Designing a minibinder against valyl-tRNA synthetase

A phenylalanine on a loop marked one end of our site on valyl-tRNA synthetase from Alphaproteobacteria. From there, the surface ran across largely hydrophobic strands to a helix bearing both nonpolar and charged side chains.

The target: MDVTPLIPEGRQVVESYGGSRFRVTGTIYESSILVFPDRTLAWPVTTFEQIDAESLAAFHAEGMPPVDILLIGCGRQMRFIPADLRAALRAHGIVIDAMDTGAACRTYNVLMSEDRRVAAALIAVE

The starting binder: SLEEKIKELEELILMHEQKIAFFKKLIKTNDKPSQEFLDIAKENMEESEKQIKEKKEEIRRLQ

The two are predicted to dock like this:
């Protein structure tokens, strides 16, 4: 499924997802991914239950771009994010919003195109 | 158990309420929103409103 908007060159845009892979700015990832404004990383998380504060620590790590908004693509459907996890990210100034992976891809691209400080953690779907 | 199911539904309602608040704030802080952004925000908020209504009704049926 192609979700690519028009945005400036060099920014990470989720161009397609499905078949347990993502295409991000021309690069194929065959895993779950962490998407930052300037880079994309493979993410060893395969299920929502594996998400915790440590698996999301990259979004506030030294040397990474600042993030205000973190979209969690939970897989096929939206899942509940525990209050402790929300609080842990909030302590670093990050607001989390959870949705299915497809919705997360579309919302990420739109927020990115409006120059918001947004990132995404996306669980791959078939 | 019934009590665990109701707690889960209440947590999902809270999550949807937070999603609505999230998009309302994004709309409020955007000086020149694109139509694509407004469509995405509206879709998300409307879906969450529907989910809240359905889950509140499910809680009533379980009690």

That phenylalanine was the target's F80. The binder's first helix lay against it and crossed the strands, while the following loop and second helix met the target's helix from R106 to E114. All structures and binding changes here were computed, not measured. Each variant was made from, and compared with, the incumbent, the best design so far.

1. We began with T29A, at the end of the binder's first helix, where threonine only grazed the target's R116. The edit was computed to be unfavorable, and the variant had no reliable placement on the target. So faint a contact did not explain the loss.

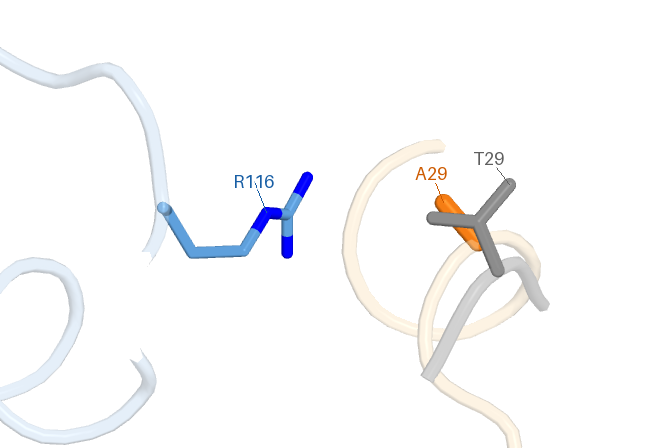
T29A beside the target's R116, with the old side chain gray, the new one orange and target residues blue. Each close-up shows one of several predicted models, with close polar atoms joined by dashes; only those that persist from model to model count as bonds in the text.

2. E11Y+Q18E+K19L changed three first-helix residues. E11 had rested on the target's F80, Q18 had hydrogen-bonded to its R86, and K19 had touched its M78, D97 and A98. The combination was computed to be unfavorable, leaving no dependable binding arrangement. Added negative charge near the target's D97 may have hurt, but no edit was isolated.

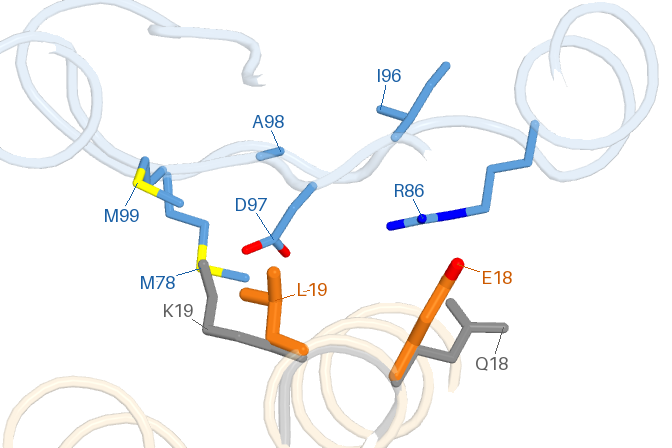
K19L and Q18E, laid onto the earlier pose, with the target's M78, R86 and D97.

3. L12F replaced a first-helix leucine that had no consistent partner. It was computed to be neutral, so the incumbent stayed. The new ring reached the target's F80 and the binder's N44 hydrogen-bonded to target T107, but Q18 lost its bond to target R86, perhaps cancelling those gains.

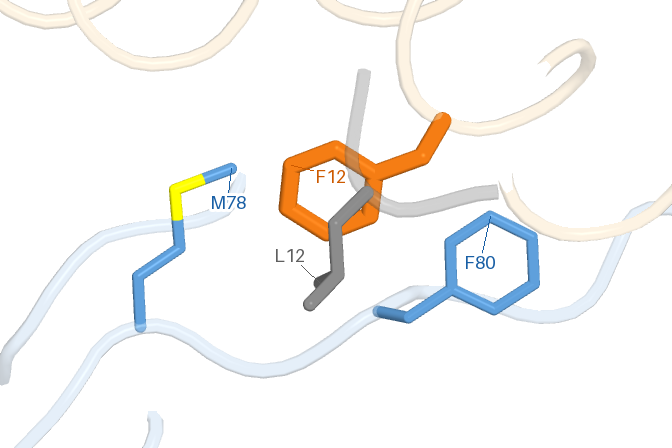
L12F with the target's M78 and F80.

4. M15F+F22N+F37N spanned both helices. M15 had lain along the target's M78–F80 loop, F22 had covered its I69, L71, V95 and D97, and F37 had met its V110, L111 and E114. This variant was computed to be unfavorable and could not be placed with confidence. Small polar asparagines probably suited those greasy patches poorly, though the bulkier F15 might also have contributed.

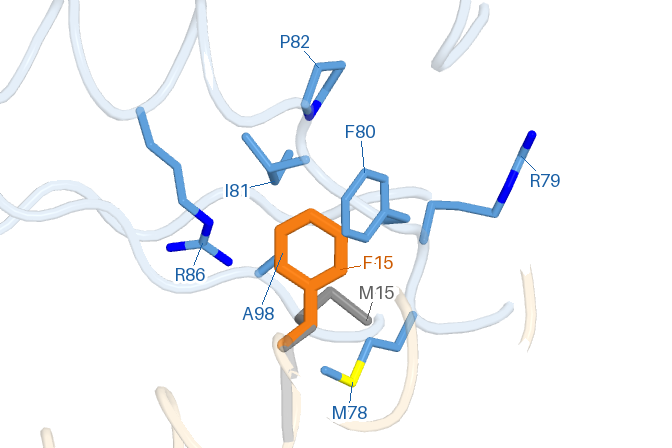
M15F, laid onto the earlier pose, with the target's M78, R79 and F80.

5. F23E put an acid where a first-helix ring had leaned on the target's T107. It was computed to be unfavorable, with no trustworthy pose. Plausibly, it traded useful nonpolar bulk for a charge that was costly to bury near the target's D97.

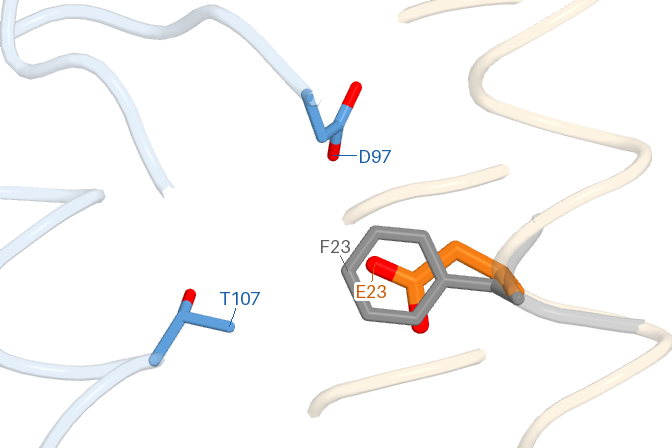
F23E, laid onto the earlier pose, with the target's D97 and T107.

6. Q18L replaced the glutamine hydrogen-bonded to the target's R86. The change was computed to be neutral and was not kept. Leucine found no steady partner, and the binder's K19 lost its polar bonds to target D97 and A98. A new hydrogen bond from N44 to target T107 may have compensated.

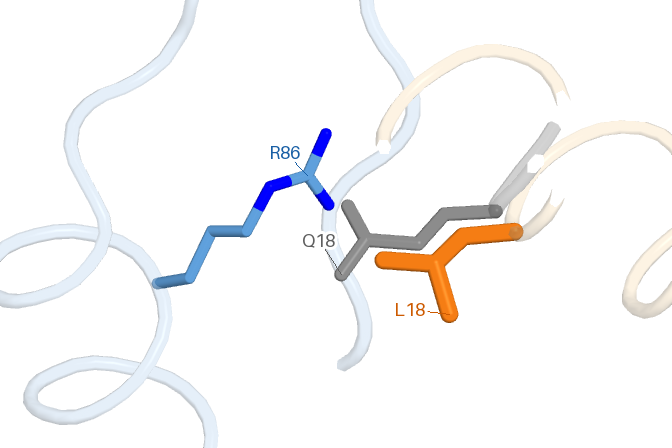
Q18L with the target's R86.

7. E11K reversed the charge of the residue resting on the target's F80. It was computed to be favorable and became the incumbent. Lysine touched the same ring, so the contacts offered no explanation. Removing an acid near the target's R79 might have improved the electrostatics.

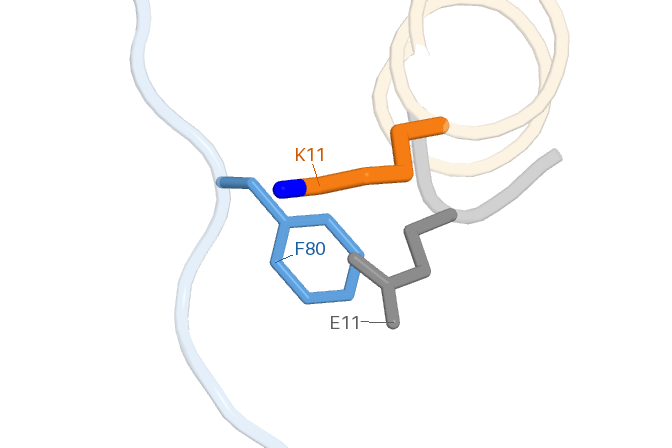
E11K with the target's F80.

8. N30K+F37L+N44Q altered the binder's loop and second helix. N30 had hydrogen-bonded to the target's E114, F37 had covered its V110, L111 and E114, and N44 had brushed its A103. Together they were computed to be strongly favorable, and all were carried forward. K30 lay against target E114 and bonded to its backbone, L37 kept the ring's partners, and Q44 remained peripheral. The binder's F23 gained target M99, while K19 lost its bonds to target D97 and A98. The binder may have settled more comfortably, but no single edit could take the credit.

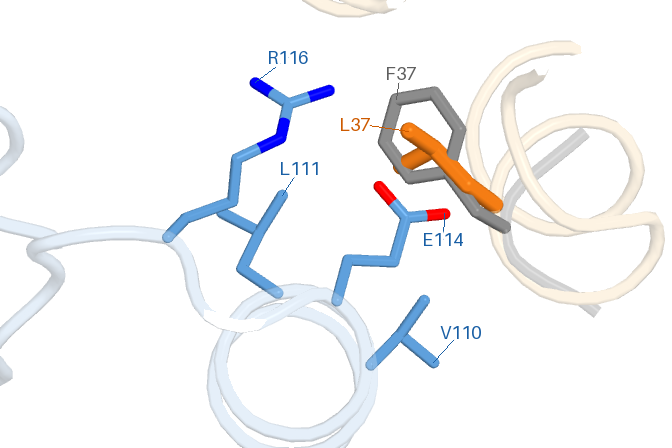
F37L with the target's V110, L111, E114 and R116.

9. Next came K11Y+L14P+Q44F. K11 had rested on the target's F80, L14 had skimmed it, and Q44 had just reached target A103 and R106. The set was computed to be unfavorable. Y11 still met target F80 and F44 settled on target A103, but P14 had no stable contact and F22 lost target V95. Proline, which interrupts a helix's backbone hydrogen bonds, was a plausible but unproven cause.

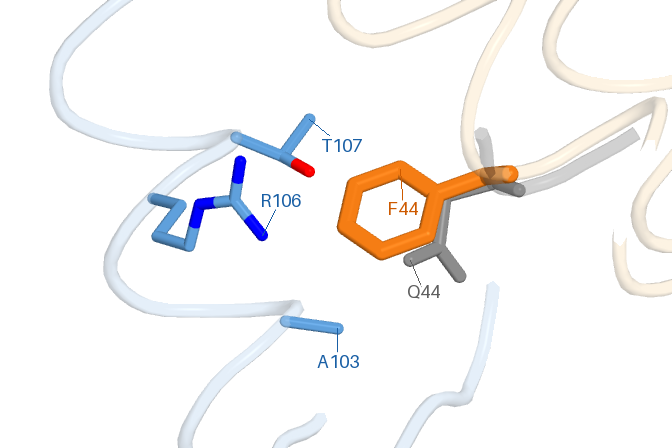
Q44F with the target's A103, R106 and T107.

10. F22R replaced the ring covering the target's I69, L71, V95 and D97. It was computed to be neutral, leaving the incumbent in place. Arginine lost the first two partners but formed a salt bridge with target D97, and some contacts elsewhere lapsed. The charge pairing probably offset the lost packing.

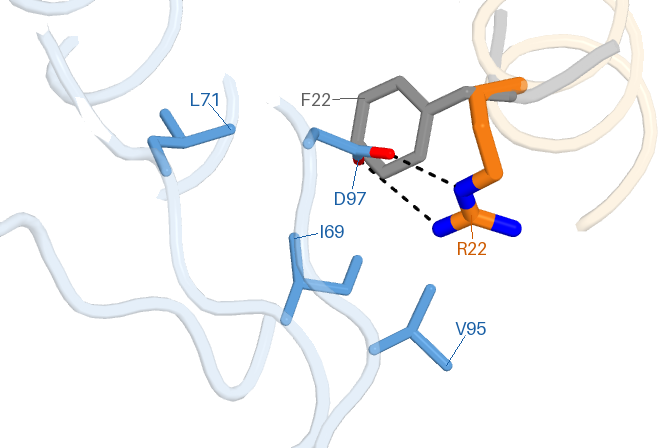
F22R with the target's I69, L71, V95 and D97.

11. K19H changed a first-helix lysine that by now touched only the target's M78. The edit was computed to be strongly favorable and joined the incumbent. Histidine nestled against target M78, D97 and M99 and hydrogen-bonded to the aspartate, while Q18 gained packing against target R86. A compact polar ring seemed to suit this spot, offering a flat face for methionines and a donor for the acid.

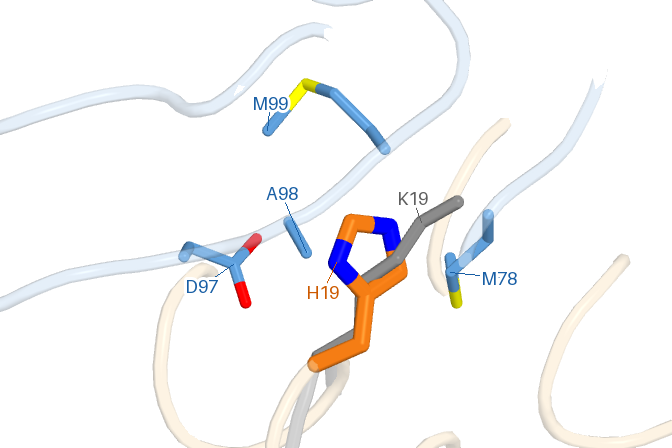
K19H with the target's M78, D97, A98 and M99.

12. M15V shortened the side chain lying along the target's M78, R79 and F80. It was computed to be neutral, and methionine stayed. Valine kept those partners, although the binder's F23 lost target M99. A smaller hydrophobic group apparently sufficed.

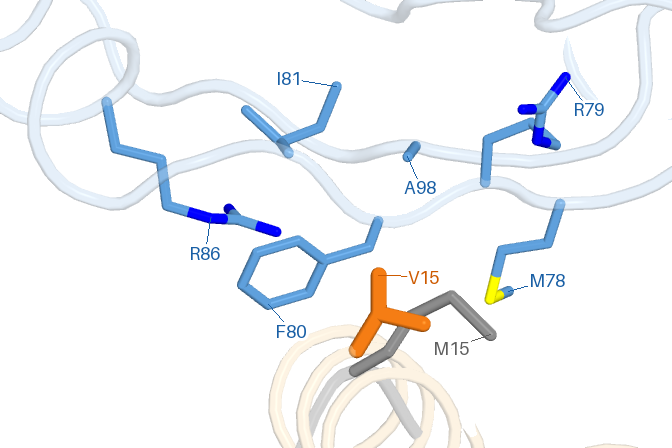
M15V with the target's M78, R79 and F80.

13. K11V removed the charge from the residue against the target's F80. This was computed to be neutral, so lysine remained. Valine touched the same ring, suggesting that the earlier gain here came from losing glutamate more than from adding a positive charge.

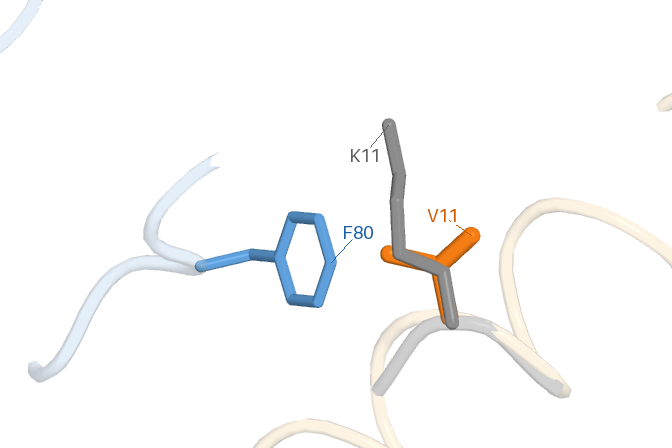
K11V with the target's F80.

14. K50R exchanged basic residues at a second-helix position without a lasting target contact. The swap was computed to be neutral and was set aside. Arginine found no partner either, presumably lying too far from the interface to matter.

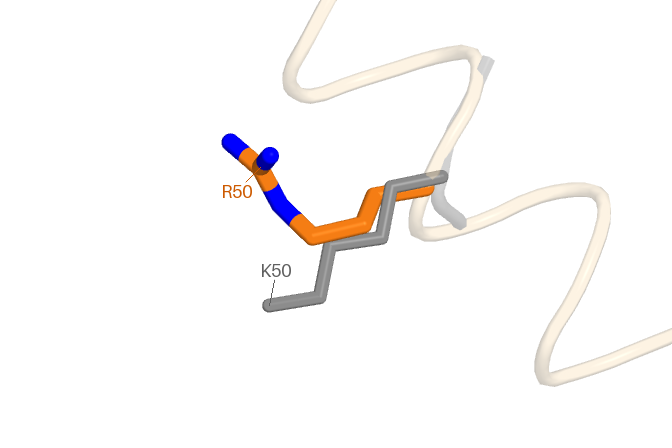
K50R, with no target residue close enough to be drawn.

15. I40Q replaced a second-helix isoleucine seated against the target's R106 and V110. It was computed to be neutral, and the incumbent stood. Glutamine instead touched and hydrogen-bonded to target T107, while the binder's E43 lost its salt bridge to target R106. It looked like an even trade.

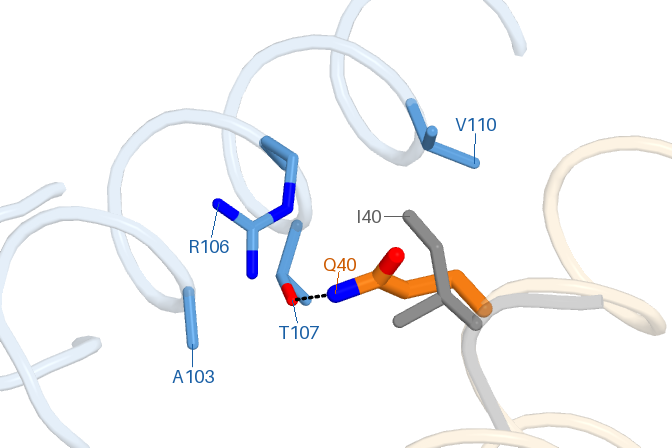
I40Q with the target's A103, R106, T107 and V110.

16. K30E reversed the charge of the loop residue that lay against the target's E114 and R116 and bonded to the former's backbone. The reversal was computed to be neutral and was not adopted. Glutamate formed a salt bridge with target R116 but sat near target E114, so attraction and repulsion may have balanced.

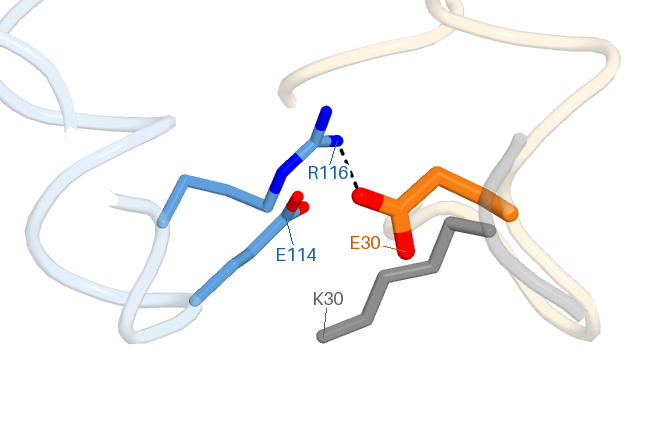
K30E with the target's E114 and R116.

17. K30M put an uncharged chain in place of that same lysine against the target's E114 and R116. It too was computed to be neutral, and lysine stayed. Methionine only brushed those residues, and the binder's S34 lost its packing against target E114. Lysine's particular contacts therefore seemed dispensable.

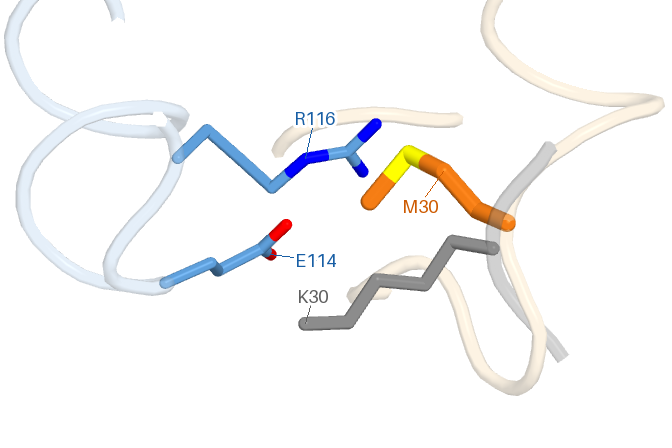
K30M with the target's E114 and R116.

The best design was variant 11, carrying E11K+K19H+N30K+F37L+N44Q, a combination computed to be strongly favorable relative to the start.

Its sequence: SLEEKIKELEKLILMHEQHIAFFKKLIKTKDKPSQELLDIAKEQMEESEKQIKEKKEEIRRLQ

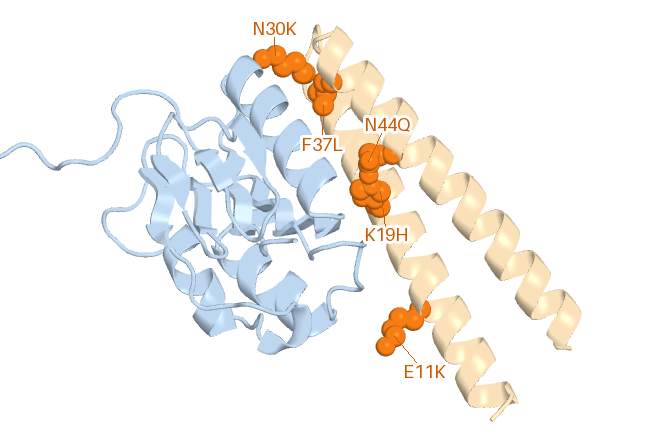
The whole final complex, with the target pale blue, the binder pale orange and side chains that differ from the start as orange spheres.

So what did this target want? The predictions most clearly favored histidine at binder position 19, fitted against the target's M78 and M99 and hydrogen-bonded to its D97. Beside the target's F80, they preferred lysine or valine to glutamate at position 11, and accepted methionine or valine at 15.

Across the target's strands and onto its helix, the favored design used phenylalanines at 22 and 23 and aliphatic side chains at 26, 37 and 40. Leucine at 37 was favored only as part of a group of edits. Polar replacements were tolerated where they found a partner, as with arginine at 22 and glutamine at 40. Positions 12, 18, 30 and 50 each accepted single edits with little predicted effect.

The predictions argued against glutamate at 23 and, for unclear reasons, alanine at 29. More tentatively, since those edits came in groups, they also discouraged proline within the first helix, added negative charge near the target's D97, and small polar residues over its hydrophobic patches.